The target is a bacterial LexA repressor DNA-binding domain-containing protein.

Target sequence: MRAQQHNLGHRSVVARQANSKTPDTLRVTARQLELLRVIRRWALEFDRMPSVRELGDILERSPSTIHQHLAALERRGYLERRGHAHGLKLLVDDQSLGLDQAGAAVLLPVKGSIQPGRALRRSRPPYKRIAVGGEVRPEDYVLRVEGGRLEAEGIFDGDMLLVRPGTLGDQPAVLLFLDGTADVKRLLTLRDGSLAMLPVGPRVDRRRARRCPEGVVVQGRVVRLIRSYR

Starting nanobody, numbered sequentially along the chain: QVQLVESGGGLVQAGGSLRLSCAASGSISSIIYMGWYRQAPGKQRELVAAINSNGGPNYADSVKGRFTISRDNAKNTVYLQMNSLKPGDTAVYYCNLLDASEGLIEFYWGQGTQVTVSS

Computed backbone of the complex, before any changes:
């Protein structure tokens, strides 16, 4: 017997085509587009414009190269340079940069942590929040990975898992077992309708499938892994 | 914190009946289901019956037709009516509750109540 999914019925709106929005509306090189996007993301994160030195550090380019790119973009009318250190002004909107879906950050709660073989560690409200771009849902939340038990699967200590409540799918799932422990596994529905689990791994190997124990519950699906290095 | 208190276990002759109760108390948010598991000596814990938040019951094949699970939503209490008991039903019966608090699911277990069916 399986536990009932508790977030049934939530639906995303009609998906938008990602390939139609960004480079086709601006006449810029790929590096110039990258620079515009970095400027916009930096301003969103820090609520001020970056200096040339900051841009050079991010893009691993000399200040003279950054100046050349900024001058080119200014001549084309895509930005304006004011006479002070943080005086850049973008003259293009988020839609032209292809950021109208992915550039708007959503603050998602970090609701706890997972260490496979142990119980989920639940955080107490109010939750710490992290900014996540791209397509997310209001019901999404974050679990932090603790320990190295998933390293062979490519999931390291300190990684953040974006977890979506809802029905089973092909994505890895956070599983809860009757003994109170948790794990992260891929799920398969077998021909008889029962569930089997696989290691997360970089690729699916059905020969490693094992039937799920009785009473296993899906906490949610892992729809994204977020890793920060610094 | 959620606490589960079972009652109703005991000794009964084969063919007899028992009614188990499990009352949930504490910080309950959104019950996904309540149910009963049992564990006989030397065996793994197994599902007996569960009832979801909409009142839909689910039974193990070995107890269908003999056991009935029901729920009192006002009291957060689940009942297991066990009829036509057999010696093979002898086990410790555990109440189980799955609660979804703030979108995270947590399992809660009672301490268990002994059911002994004599032949």
């Amino acid at each position: 017997m399986r536990a009932q999914q508790h977030n049934l019925g939530h639906r995303s709106v009609v998906a938008r085509q990602a390939n139609s929005k960004t480079p086709d509306t601006l006449r810029v090189t790929a590096r110039q587009l990258e620079l515009l996007r970095v400027i916009r993301r930096w301003a969103l994160e820090f609520d001020r414009m970056p200096s040339v030195r900051e841009l050079g550090d991010i893009l691993e380019r000399s200040p003279s190269t950054i100046h050349q790119h900024l001058a080119a973009l200014e001549r084309r009318g895509y930005l304006e340079r004011r006479g002070h250190a943080h005086g850049l002004k973008l003259l293009v909107d988020d839609q032209s940069l292809g950021l109208d879906q992915a550039g708007a950050a959503v603050l998602l709660p970090v609701k706890g942590s997972i260490q496979p073989g142990r119980a989920l560690r639940r955080s107490r409200p109010p939750y710490k929040r992290i900014a996540v771009g791209g397509e997310v849902r209001p019901e999404d939340y974050v679990l932090r990975v603790e320990g190295g038990r998933l390293e062979a699967e490519g999931i390291f200590d300190g990684d953040m898992l974006l977890v979506r409540p809802g029905t089973l799918g092909d994505q890895p799932a956070v599983l809860l077992f009757l003994d109170g422990t948790a794990d992260v596994k891929r799920l398969l529905t077998l021909r008889d309708g029962s569930l089997a689990m696989l290691p997360v791994g970089p690729r699916v190997d059905r020969r490693r499938a094992r039937r799920c124990p009785e009473g296993v519950v899906v906490q949610g699906r892992v729809v994204r892994l977020i890793r920060s290095y610094r | 914190q959620v606490q589960l208190v079972e009652s109703g276990g005991g000794l009964v002759q084969a063919g007899g009946s028992l009614r188990l109760s499990c009352a949930a108390s504490g910080s309950i948010s959104s019950i996904i289901y309540m149910g009963w598991y049992r564990q006989a000596p030397g065996k793994q814990r197994e599902l007996v019956a569960a009832i979801n938040s909409n009142g839909g019951p689910n039974y193990a094949d070995s107890v269908k037709g003999r056991f009935t699970i029901s729920r009192d939503n006002a009291k957060n209490t689940v009942y297991l009516q066990m009829n036509s008991l057999k010696p093979g039903d002898t086990a410790v019966y555990y109440c189980n509750l799955l609660d979804a608090s703030e979108g995270l699911i947590e399992f809660y277990w009672g301490q268990g109540t002994q059911v002994t069916v004599s032949s």

All structures here are computed models, and the binding outcomes drawn from them are predictions, not measurements.

The first mutant is I105V, with the starting nanobody as the reference. In the binder's CDR3 loop, I105 rests against target L176, V217 and Q219, and its backbone hydrogen-bonds to Q219. Here is what I105V is predicted to do: it lowers affinity sharply. The mutant has no reliable placement on the target. Valine is one carbon shorter and may not reach far enough across these target strands.

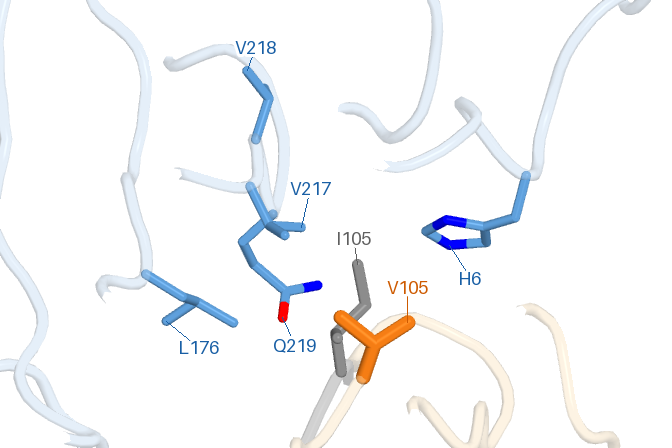
I105V laid onto the reference pose near target L176, V217 and Q219, with the old side chain gray, the new one orange and target residues blue. Throughout, dashed lines are the polar contacts of just the one model drawn; the discussion ignores those that don't recur across predictions.

F107L replaces a CDR3 ring that lies against target L176, F177, L178 and V217. Under F107L, the modelled interface becomes much weaker, and no dependable pose emerges. Leucine is still hydrophobic, but it probably cannot cover this patch as a broad, flat ring does.

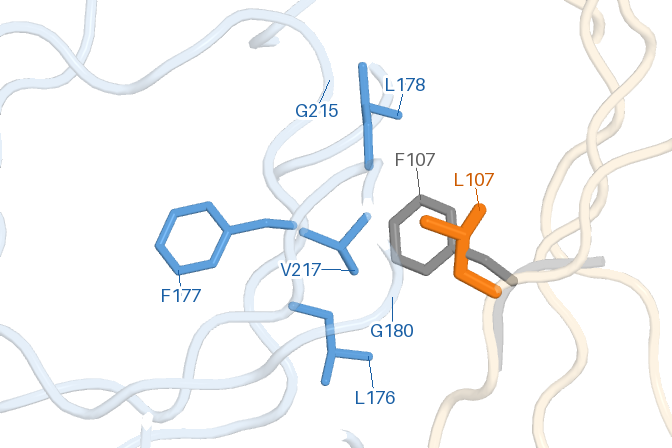
F107L with target L176, F177, L178 and V217.

E102P alters a CDR3 residue that touches target Y127 and makes a backbone hydrogen bond to target K111. The predicted direction for binding is steeply downward, leaving the binder's position uncertain. Proline has no amide hydrogen and restricts the backbone, either of which could upset the loop's fit against K111.

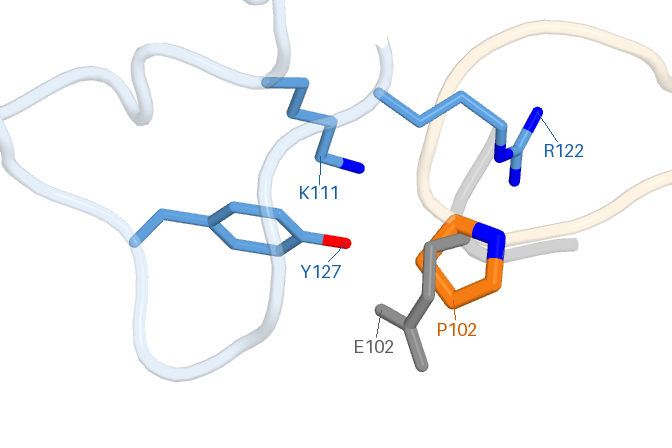
E102P laid onto the reference pose, beside target K111, R122 and Y127.

L104Y acts on the CDR3 leucine that nestles among target K111, R122 and Y141, its backbone hydrogen-bonded to R122. With L104Y introduced, predicted affinity falls a long way, and the model finds no convincing complex. A rigid ring tipped with a hydroxyl may be too large for the space.

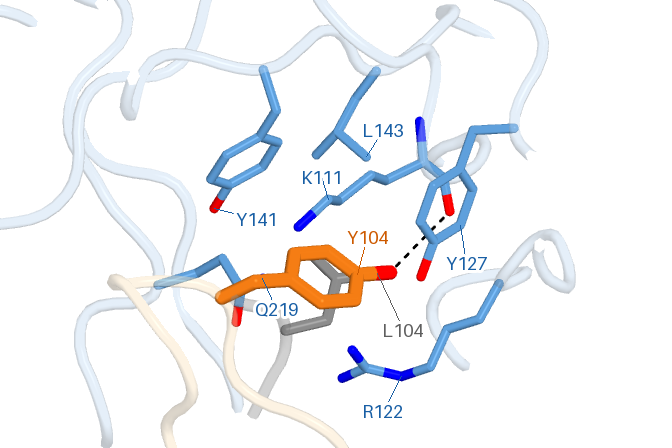
L104Y among target K111, R122, Y127 and Y141.

L104Q puts a polar side chain in place of the same leucine, between target K111, R122 and Y141. The replacement is predicted to lower affinity greatly, with no clear docking position. Glutamine is near leucine in size, so its amide may simply be a poor partner for the tyrosine ring and the nonpolar stems of lysine and arginine.

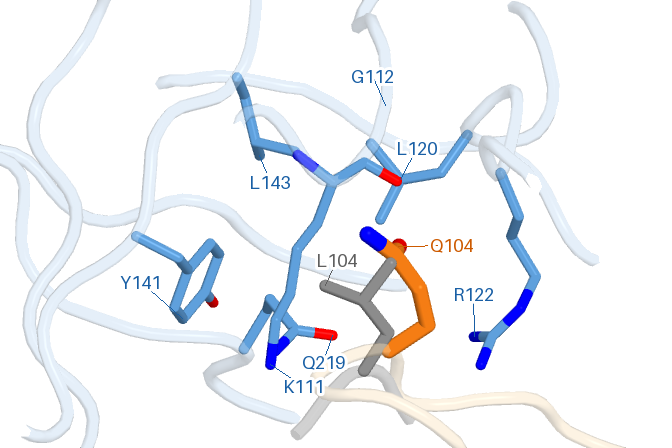
L104Q laid onto the reference pose, near target K111, L120, R122 and Y141.

E106T removes the CDR3 glutamate that forms a salt bridge with target R122. Under this replacement, the interface is expected to be far weaker, and the pose becomes unreliable. Threonine is short and neutral, so loss of the charge pair is a likely contributor.

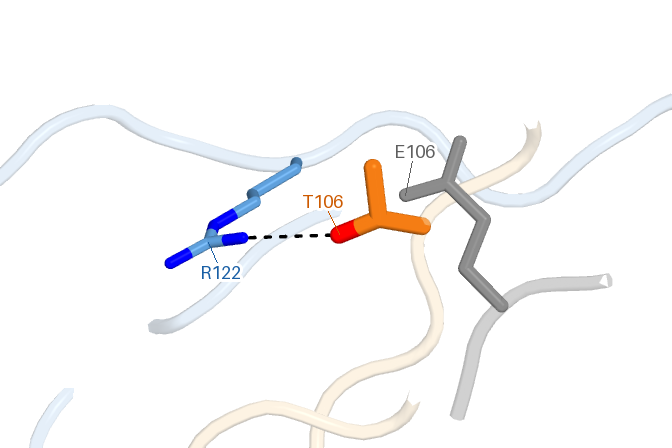
E106T beside target R122.

L104F returns to the leucine held by target K111, R122 and Y141, this time with a nonpolar ring. Predicted binding moves strongly downward, again without a trustworthy pose. Since phenylalanine fares like tyrosine, ring bulk or shape is a likelier problem than the hydroxyl.

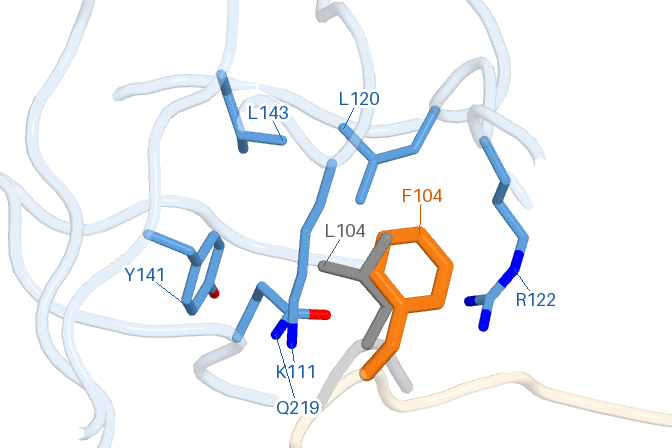
L104F laid onto the reference pose, near target K111, R122, Y141 and L143.

L104A trims that leucine to a methyl group at its contact with target K111, R122 and Y141. With alanine in place, computed affinity drops heavily and the binder has no settled position. Alanine presumably leaves the space unfilled. Together, the mutants at 104 suggest that size, shape and nonpolar character all matter.

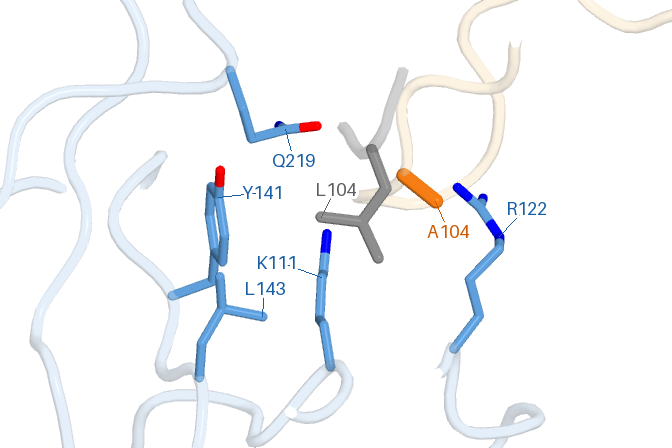
L104A laid onto the reference pose, near target K111, R122 and Y141.

F107Y adds a hydroxyl to the binder ring that covers target L176, F177, L178 and V217. Here is its predicted effect: it raises affinity, and this mutant becomes the reference. Y107 keeps the ring's contacts and adds a hydrogen bond to the backbone of target G215. The pose shifts, costing the backbone bonds from binder G103 to target Q219 and from binder L104 to target R122. The gain plausibly comes from anchoring the ring's tip while preserving the packing that leucine could not supply.

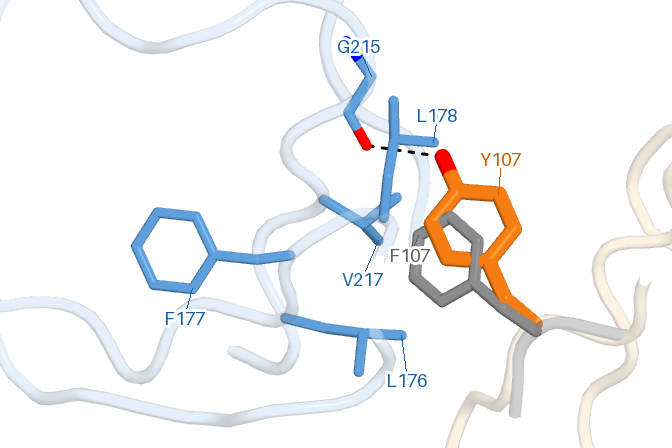
F107Y with target L176, F177, L178, G215 and V217, the old binder laid onto the new pose.

L98S, made on the F107Y reference, changes a CDR3 leucine that leans on target V217. Under L98S, the modelled interface becomes much weaker, and no credible pose remains. Small, polar serine probably leaves that hydrophobic contact unmade.

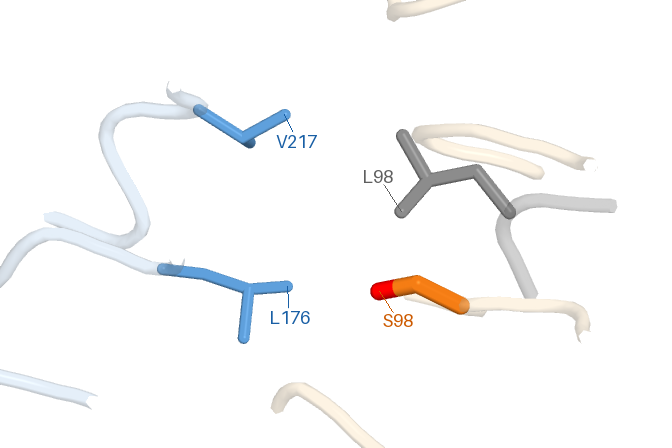
L98S near target L176 and V217.

L98I swaps the same leucine, against target V217, for its isomer. The predicted direction is far downward, with the binder's placement in doubt. Hydrophobicity alone seems insufficient here: isoleucine branches closer to the backbone and may meet V217 badly or crowd its neighbours.

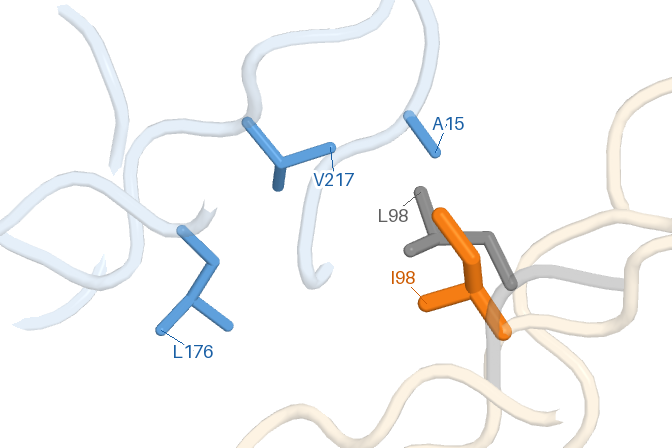
L98I near target A15, L176 and V217.

E106G removes the whole side chain that pairs with target R122. With E106G introduced, predicted affinity falls. G106 only grazes target R122 and L176. The pose shifts, restoring the backbone bonds from binder G103 to target Q219 and from binder L104 to target R122, while binder I105 loses a contact it had with target A15. The restored bonds apparently do not make up for the salt bridge. The drop is milder than with E106T, but the references differ, so glycine and threonine cannot be compared directly.

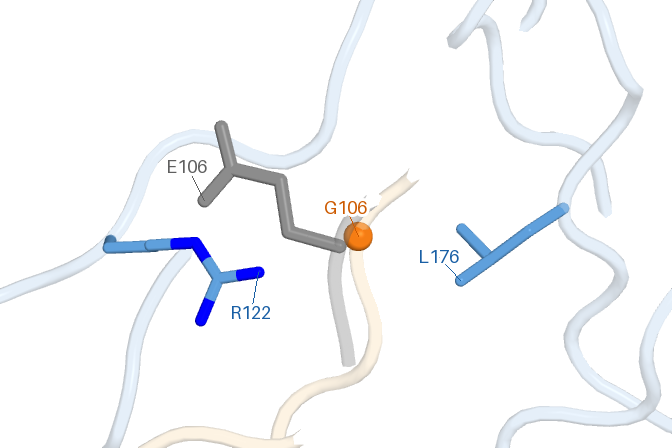
E106G beside target R122 and L176.

Y59W enlarges a CDR2 residue that has no consistent contact with the target. This replacement keeps predicted affinity about the same, and the reference stays. W59 just brushes target R2. As the pose shifts, binder E102 loses a hydrogen bond to target Y127 and binder I105 leaves target A15. Position 59 seems too peripheral for a larger ring to add much.

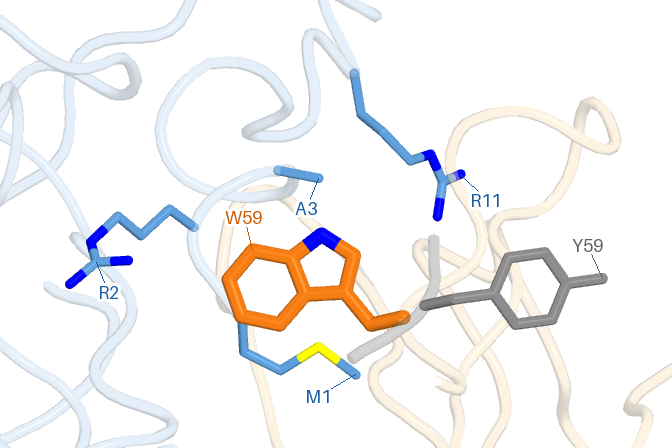
Y59W near target M1, R2, A3 and R11.

I105K replaces the isoleucine that, in the reference, contacts target A15, L176, V217 and Q219 and has a backbone hydrogen bond to Q219. Under I105K, the modelled interface becomes stronger, and the reference is now F107Y+I105K. In a shifted pose, K105 keeps the V217 contact and the Q219 bond, gives up the other packing, and hydrogen-bonds to the backbone of target V218. Lysine's long stem can lie along a nonpolar surface while its amine reaches a backbone carbonyl. That reach, which valine lacks, may explain the gain.

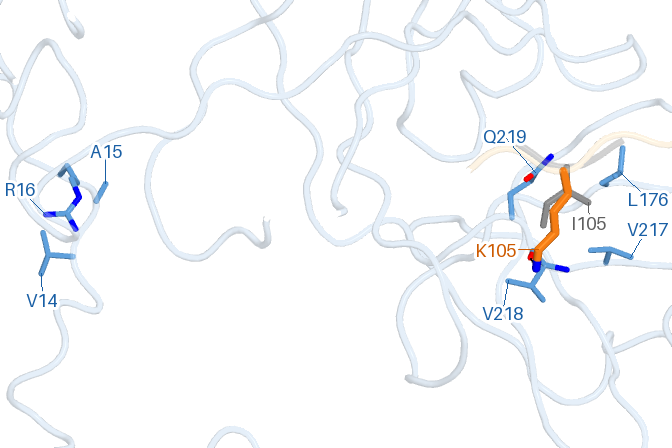
I105K with target A15, L176, V217, V218 and Q219.

S101Y changes a CDR3 serine whose backbone hydrogen-bonds to target R122. Predicted binding moves in neither direction to any real extent, so the replacement is not kept. Y101 retains the backbone bond and lays its ring against R122, but the added contact brings no evident benefit.

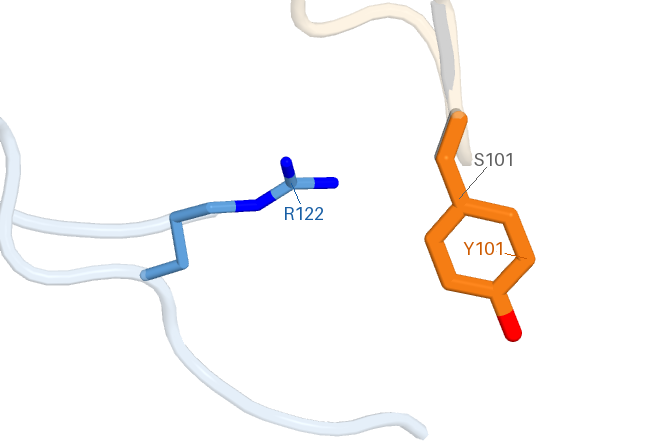
S101Y beside target R122.

S101A takes the hydroxyl off that serine, which meets target R122 through its main chain. With S101A introduced, predicted affinity holds roughly steady, and the reference is unchanged. A101 makes the same bond. Both a large and a small replacement are tolerated, probably because the backbone does the work here.

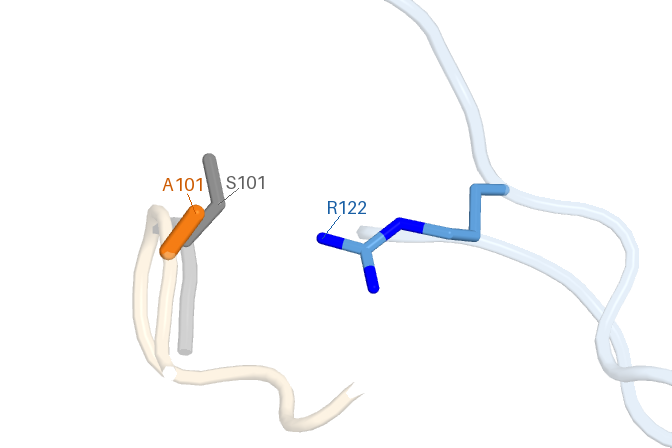
S101A beside target R122.

K105P replaces the binder lysine that lies on target V217 and hydrogen-bonds to the V218 backbone and, through its own backbone, to Q219. Here is what K105P is predicted to do: it lowers affinity drastically, leaving no well-defined complex. Proline has neither lysine's reach nor a backbone amide hydrogen, so it likely disrupts the pairing with this target strand.

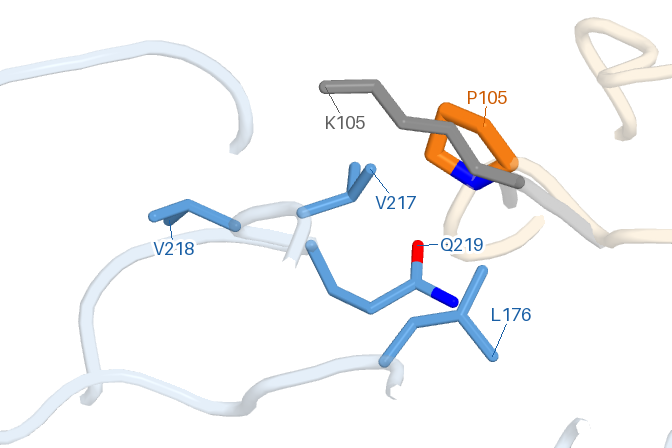
K105P laid onto the reference pose, near target L176, V217, V218 and Q219.

The best design overall is F107Y+I105K. It is predicted to bind far better than the starting nanobody, and its interface is modelled with confidence.

Final sequence: QVQLVESGGGLVQAGGSLRLSCAASGSISSIIYMGWYRQAPGKQRELVAAINSNGGPNYADSVKGRFTISRDNAKNTVYLQMNSLKPGDTAVYYCNLLDASEGLKEYYWGQGTQVTVSS

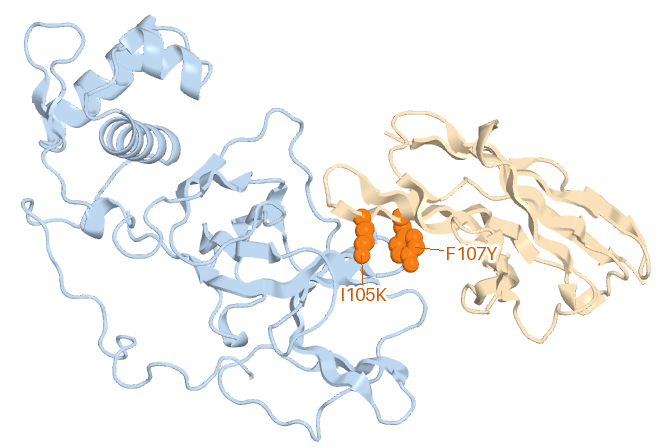
The whole final complex, with the target pale blue, the binder pale orange and the side chains changed by F107Y+I105K as orange spheres.

The predictions favor a binder whose CDR3 fits closely against two parts of this target. On the surface formed by target L176 to L178 and V217, they favor leucine at binder position 98, an aromatic ring at 107 and a long side chain at 105. Y107 and K105 do best, each combining nonpolar contact with a hydrogen bond to the target's backbone, at G215 and V218 respectively. Framework residues Y37 and W109 also meet target L178, though neither is varied here.

Around target K111, R122 and Y141, the predictions favor leucine at binder 104, glutamate at 106 to pair with R122, and backbone hydrogen bonds from 101 and 102. Positions 59 and 101 tolerate the replacements tried but gain nothing from them. The changes to avoid are proline at 102 or 105, valine at 105, loss of the ring at 107 or the charge at 106, and the tested departures from leucine at 98 and 104, even one as conservative as L98I.